The target was a gamma-glutamylcyclotransferase from an unclassified Erythrobacter, possibly one domain of it: MRLFLYGVLLGDIAQGAARRLADKIDDGFPAVATGRLYVVEDAEGPFPAFVPDPAAGPVRGMVHEVEPQVMATIDIFERAGEDYDRRSIPLYAPDGTAIPAGAYCWRGPVEGLERIEHGDFARWLDESGRRPYGA

The starting binder was a 118-residue nanobody: QVQLQESGGGLVQAGGSLRLSCAASGTIDNSNIAGWYRQAPGKEREFVATIITPTVIVYADSVKGRFTISRDNAKNTVYLQMNSLKPEDTAVYYCAVEDISNPFPEYWGQGTQVTVSS

Residues are numbered sequentially along each chain, without an antibody numbering scheme. The site centred on the target's strand residues P30 to V32, P58 and R60, bordered by the A55 to G57 loop, the Y92 to G96 turn and a helix carrying R123. The nanobody laid CDR2 and framework residue F47 against the largely nonpolar part, while CDR3 ran past R60 toward the helix. All structures and effects on binding described here were computed, and none was measured. Each mutation was compared with the reference, meaning the best design up to that point.

The first trial was T53D, in CDR2, where the threonine had packed against the target's G96. The mutation was predicted to reduce affinity sharply, and the starting design remained the reference. The variant could not be placed with confidence, so there were no new contacts to inspect. A carboxylate is costly to press against a glycine turn, and the target's neighbouring D95 may have repelled it.

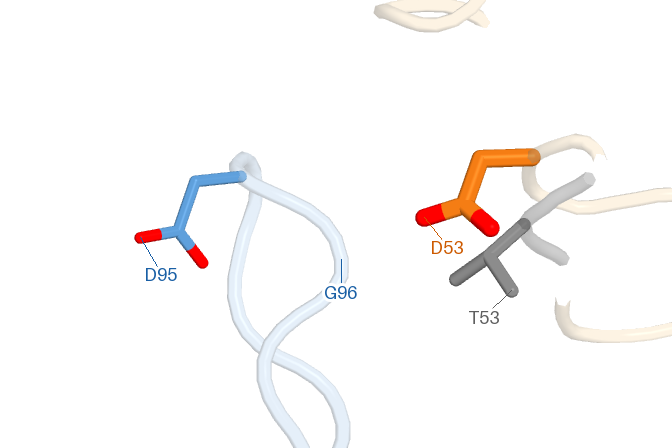
T53D beside target D95 and G96, with the variant laid onto the earlier design's pose, the old side chain in gray, the new one in orange and target residues in blue. In every panel, a dashed line is a polar contact in that particular model; the description keeps to bonds found in a majority of the models.

V56A shortened a CDR2 valine that had rested on the target's Y92. By the prediction, this variant should bind less tightly than the reference, and it was dropped. No reliable pose emerged. Alanine lacks the valine's two branching methyl groups, so it probably covered too little of the tyrosine.

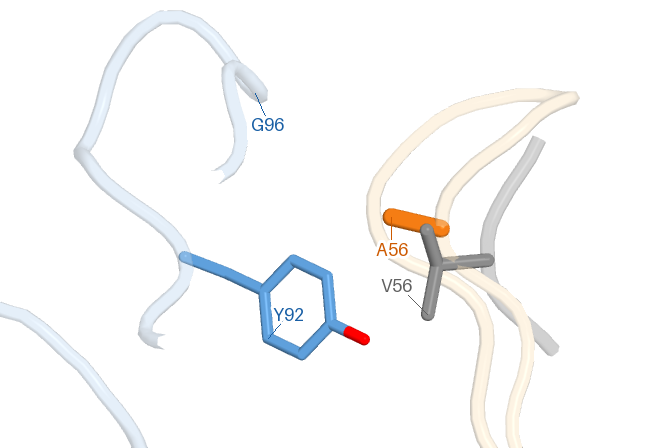
V56A with target Y92 and G96.

N102H changed a CDR3 asparagine whose contact had been a backbone hydrogen bond with the target's R60. Predicted binding worsened, and the asparagine stayed. The model left the variant's position uncertain. Histidine could in principle make the same main-chain bond, so the contacts did not explain the loss, though the ring may have disturbed the loop's shape.

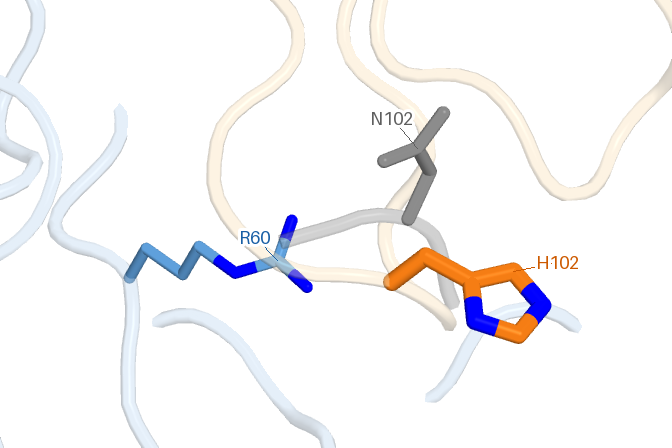
N102H with target R60.

P103N replaced the next CDR3 residue, a proline that had only grazed the target's R60 and D120. The modelled complex seemed more loosely bound, and the mutation was set aside. There was no dependable geometry to examine. Asparagine may have given up the proline's rigidity without gaining a contact that paid for it.

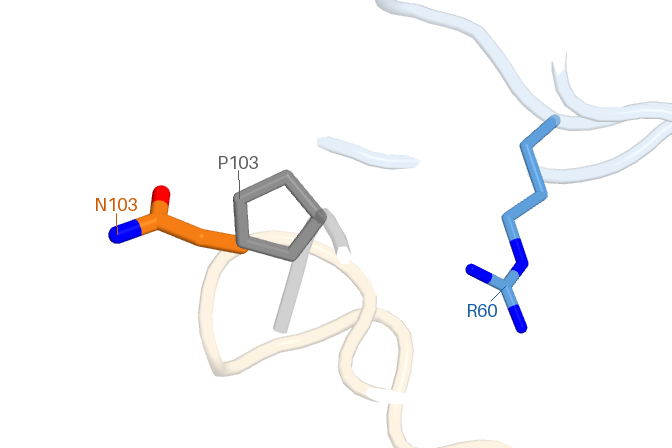
P103N with target R60.

I100F enlarged a CDR3 isoleucine that had packed on the target's P30, A31 and P94 and made a backbone hydrogen bond with R60. This variant was predicted to bind more strongly, and it became the reference. The phenylalanine kept A31, P94 and the hydrogen bond, gave up P30, and added V32 and A93. The ring probably filled the nonpolar patch between these two stretches of the target more completely. Around it, the binder's I52 took over from I33 in packing on V32, and F104 gained a backbone hydrogen bond with R123. The binder's E98 also came close to the like-charged D120 of the target.

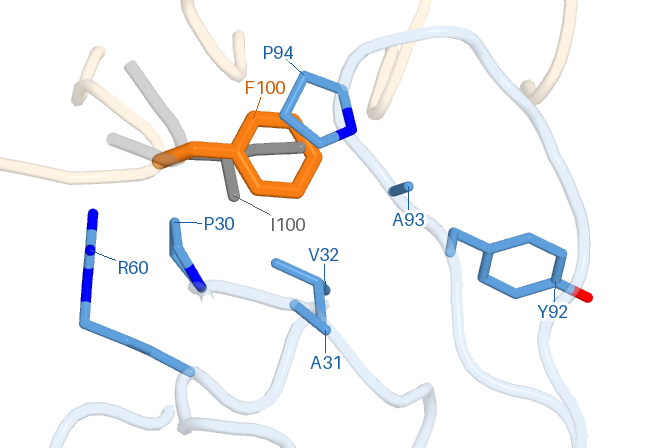
I100F with target P30, A31, V32, R60, Y92, A93 and P94.

Y59D altered a tyrosine at the end of CDR2 that had hardly met the target, just brushing A55. It was expected to weaken the complex greatly and was not kept. The variant had no trustworthy pose, and so slight a contact could not account for the effect. The tyrosine may have been supporting the nanobody's own structure next to the contact residue V58.

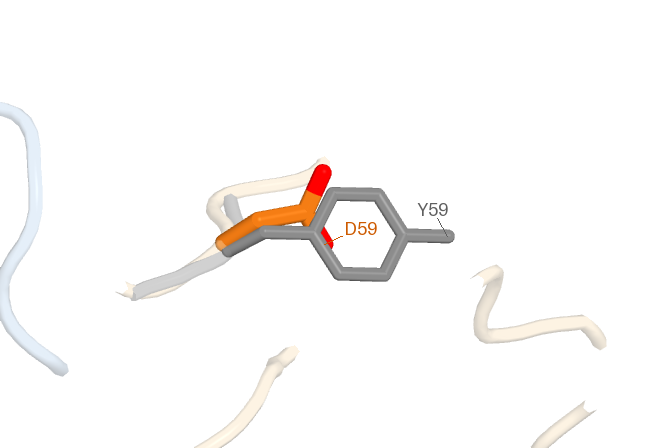
Y59D, with no target residue close enough to be drawn.

E98W replaced the CDR3 glutamate that had formed a salt bridge with the target's R60 while lying near D120. The computed effect was a large loss of affinity, so E98 was retained. No convincing arrangement of the complex was found. Tryptophan would have removed any repulsion from D120, but it also removed the charge partner of R60 and put a bulky ring in a polar spot. Those costs apparently dominated.

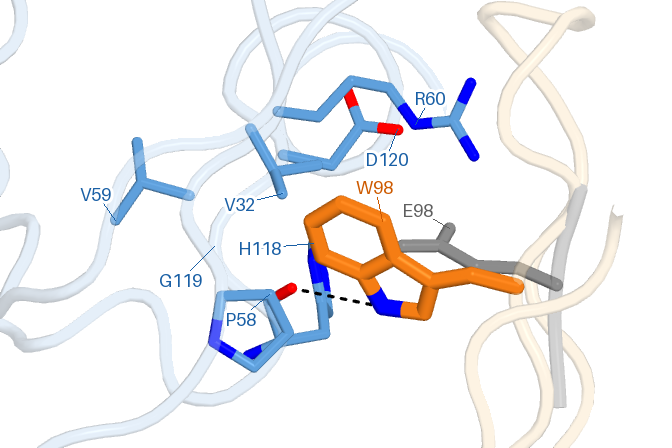
E98W with target V32, P58, V59, R60, H118, G119 and D120.

V56T returned to the CDR2 valine on the target's Y92. According to the model, this variant should bind far less tightly, and the reference stood. Its placement was unresolved. Threonine has nearly the shape of valine, with a hydroxyl in place of one methyl. Taken with the alanine result, this suggested that the position needed both bulk and a nonpolar surface.

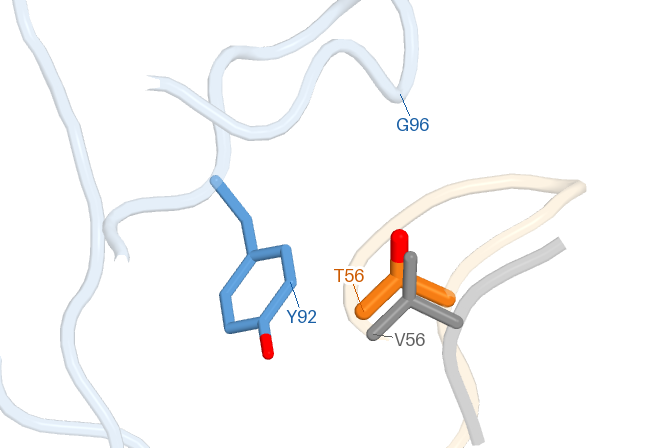
V56T with target Y92 and G96.

F100D put an acid where the binder's ring had packed on the target's A31, V32, A93 and P94, with its backbone bonded to R60. Predicted binding fell steeply, and the phenylalanine stayed. The model could not settle on a pose. Although R60 was close, the side chain at this position had faced nonpolar residues, where a short, charged group would probably shed water for little return.

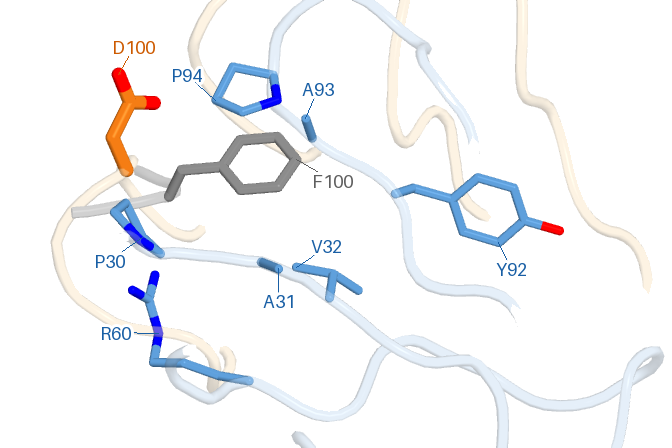
F100D, with the variant laid onto the earlier design's pose, among target P30, A31, V32, R60, Y92, A93 and P94.

T50M lengthened a CDR2 threonine that had packed on the target's P58. The complex seemed much more loosely bound in the prediction, and the mutation was discarded. Here too the pose was unreliable. Threonine already reached the proline, so the longer methionine may simply have had no room.

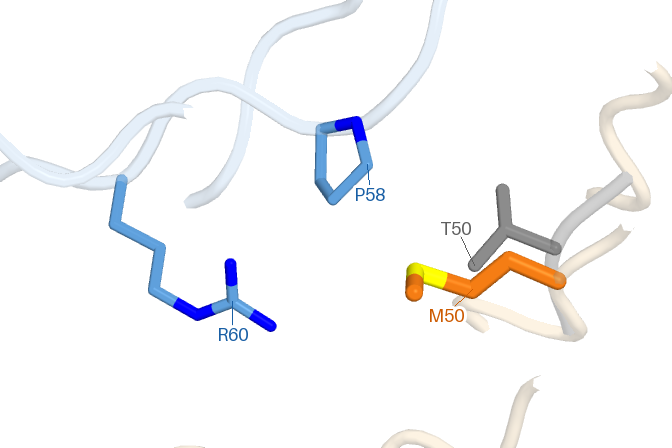
T50M with target P58 and R60.

E106F changed a CDR3 glutamate that had made only glancing contact with the target's R123. The variant was predicted to bind much more strongly and became the reference, now carrying I100F and E106F. The new ring packed on both H118 and R123. Aromatic rings sit well against imidazole and guanidinium groups, which probably offered more than a glutamate that had formed no salt bridge. The backbone hydrogen bond with R123 from the binder's P105 gave way to one from P103. The binder's Y107 and W108 lost their packing on H118 and E117 respectively, so the predicted gain came with some rearrangement.

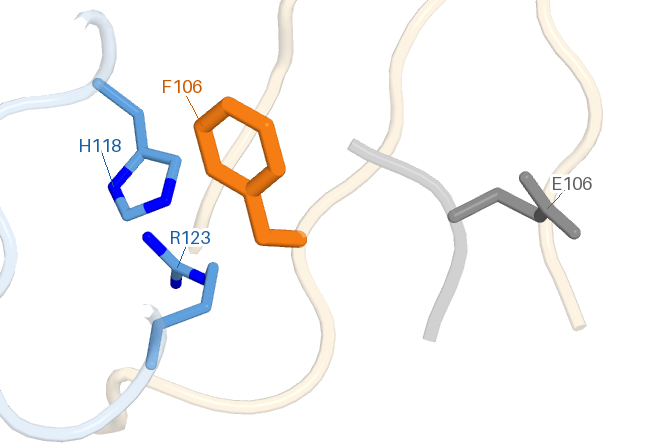
E106F with target H118 and R123, the old binder laid onto the new pose.

F106L exchanged that ring on the target's H118 and R123 for an aliphatic side chain. The mutation was expected to weaken the complex, and F106 was kept. Leucine still packed on both residues, while farther away the binder's V56 lost a contact with G96. With the local partners unchanged, the likely difference was the quality of the packing, a flat ring suiting these flat side chains better.

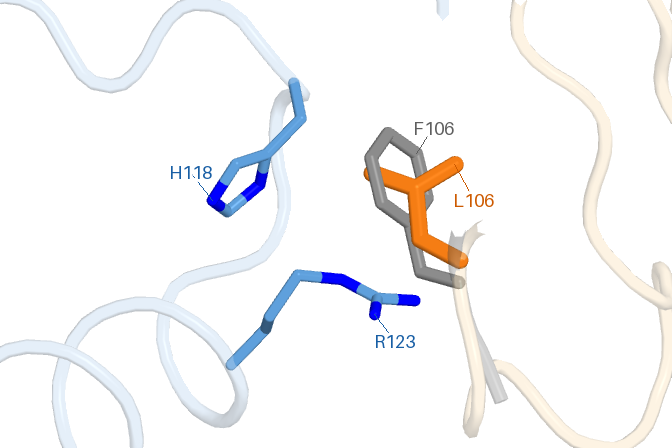
F106L with target H118 and R123.

T55S removed a methyl group from a CDR2 threonine that had lain at the fringe of the target's G96. It was predicted to be about neutral for affinity, and the reference did not change. Serine touched G96 just as lightly, so the methyl had probably contributed little.

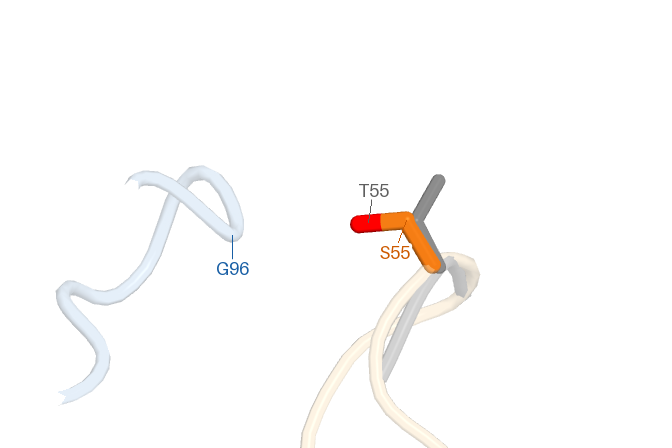
T55S with target G96.

P103R revisited the CDR3 proline, which by then packed on the target's R60 and made a backbone hydrogen bond with R123. The prediction was that this variant should bind more tightly, and it became the reference, with both phenylalanines carried forward. Arginine kept those contacts, added packing on D120 and A122, and formed salt bridges with D12 and D120. The binder's E98 also no longer sat close to D120. Length and positive charge together probably explained the contrast with asparagine, which had neither, although that mutation had been tried in the starting design.

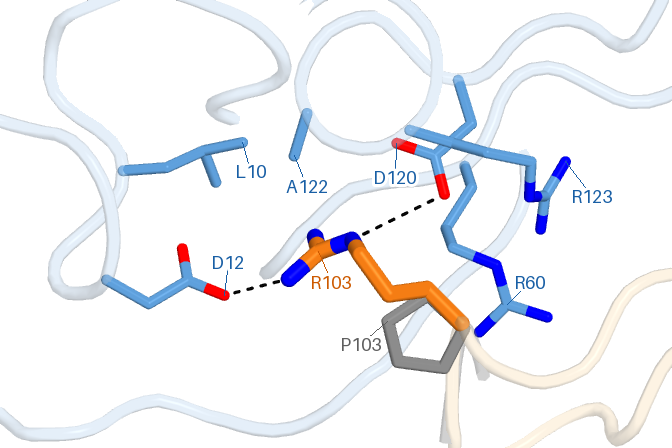
P103R with target L10, D12, R60, D120, A122 and R123.

F100I restored the original isoleucine in place of the ring on the target's A31, V32, A93 and P94. Modelled binding worsened markedly, and the reversion was not adopted. Isoleucine kept the backbone bond with R60 and packed on P30, A31, V32 and P94, but missed A93. Elsewhere the binder's I33 gained packing on V32 and P58, and I52 moved from V32 to Y92. The binder's E98 lost a salt bridge it had acquired with R123, and F104 came off D126. The ring thus seemed to help seat the rest of CDR3 as well as fill its own patch.

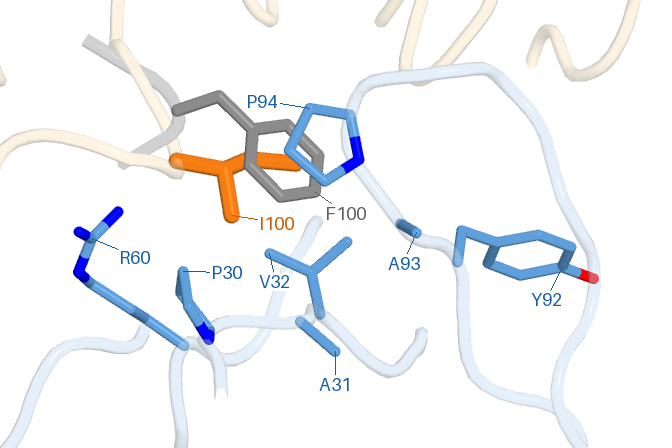
F100I with target P30, A31, V32, R60, Y92, A93 and P94.

F100P put proline in place of the same phenylalanine, with its four packing partners and its backbone bond to the target's R60. The predicted complex seemed far more loosely bound, and the reference was retained. Proline only skimmed P30 and V32, and the hydrogen bond was gone. The binder's E98 lost its salt bridge with R123, and R103 lost its packing on R60 and D120. Proline was probably too small for the patch and too restrictive for the backbone there.

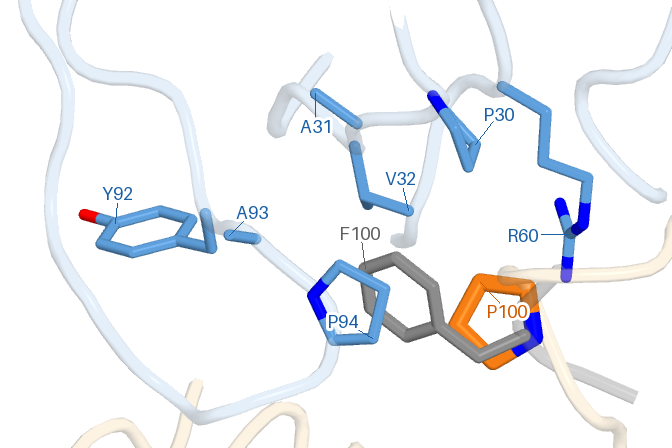
F100P with target P30, A31, V32, R60, Y92, A93 and P94.

The best design overall combined I100F, P103R and E106F, all in CDR3. It had a confidently modelled interface and was predicted to bind far better than the starting nanobody.

Its sequence was: QVQLQESGGGLVQAGGSLRLSCAASGTIDNSNIAGWYRQAPGKEREFVATIITPTVIVYADSVKGRFTISRDNAKNTVYLQMNSLKPEDTAVYYCAVEDFSNRFPFYWGQGTQVTVSS

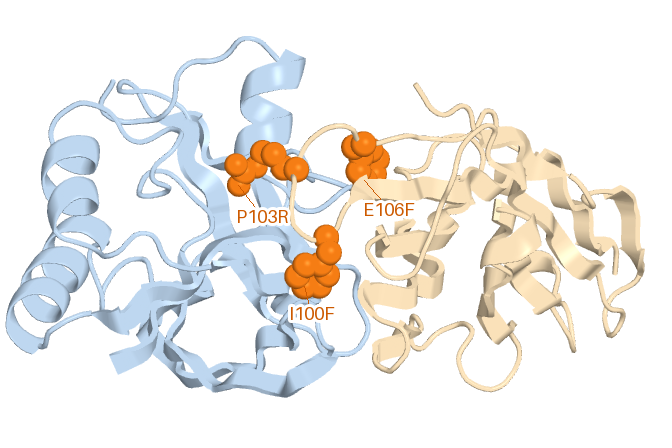
The whole final complex, with the target in pale blue, the binder in pale orange and the side chains that differ from the start as orange spheres.

For this target, the predictions favored a CDR3 with two aromatic anchors and two well-placed charges. Binder position 100 did best with phenylalanine on the target's A31, V32, A93 and P94, and position 106 with phenylalanine against H118 and R123. Position 103 favored a long, positive side chain reaching D12 and D120, and position 98 a glutamate pairing with R60 and R123. The backbone of binder residues 99 and 100 also bonded to R60, and asparagine was preferred to histidine at 102.

In CDR2, the predictions favored keeping a compact threonine at 50 on the target's P58, an uncharged threonine at 53 on G96, a nonpolar valine at 56 on Y92, and tyrosine at 59, while position 55 tolerated serine. The binder's R45, F47, I52, V58 and F104 also made contacts in the final model but were never varied. The changes to avoid, as modelled, were aspartate at 53, 59 or 100, extra length at 50, a smaller or more polar residue at 56, a bulky neutral ring in place of the acid at 98, and smaller nonaromatic side chains at either anchor.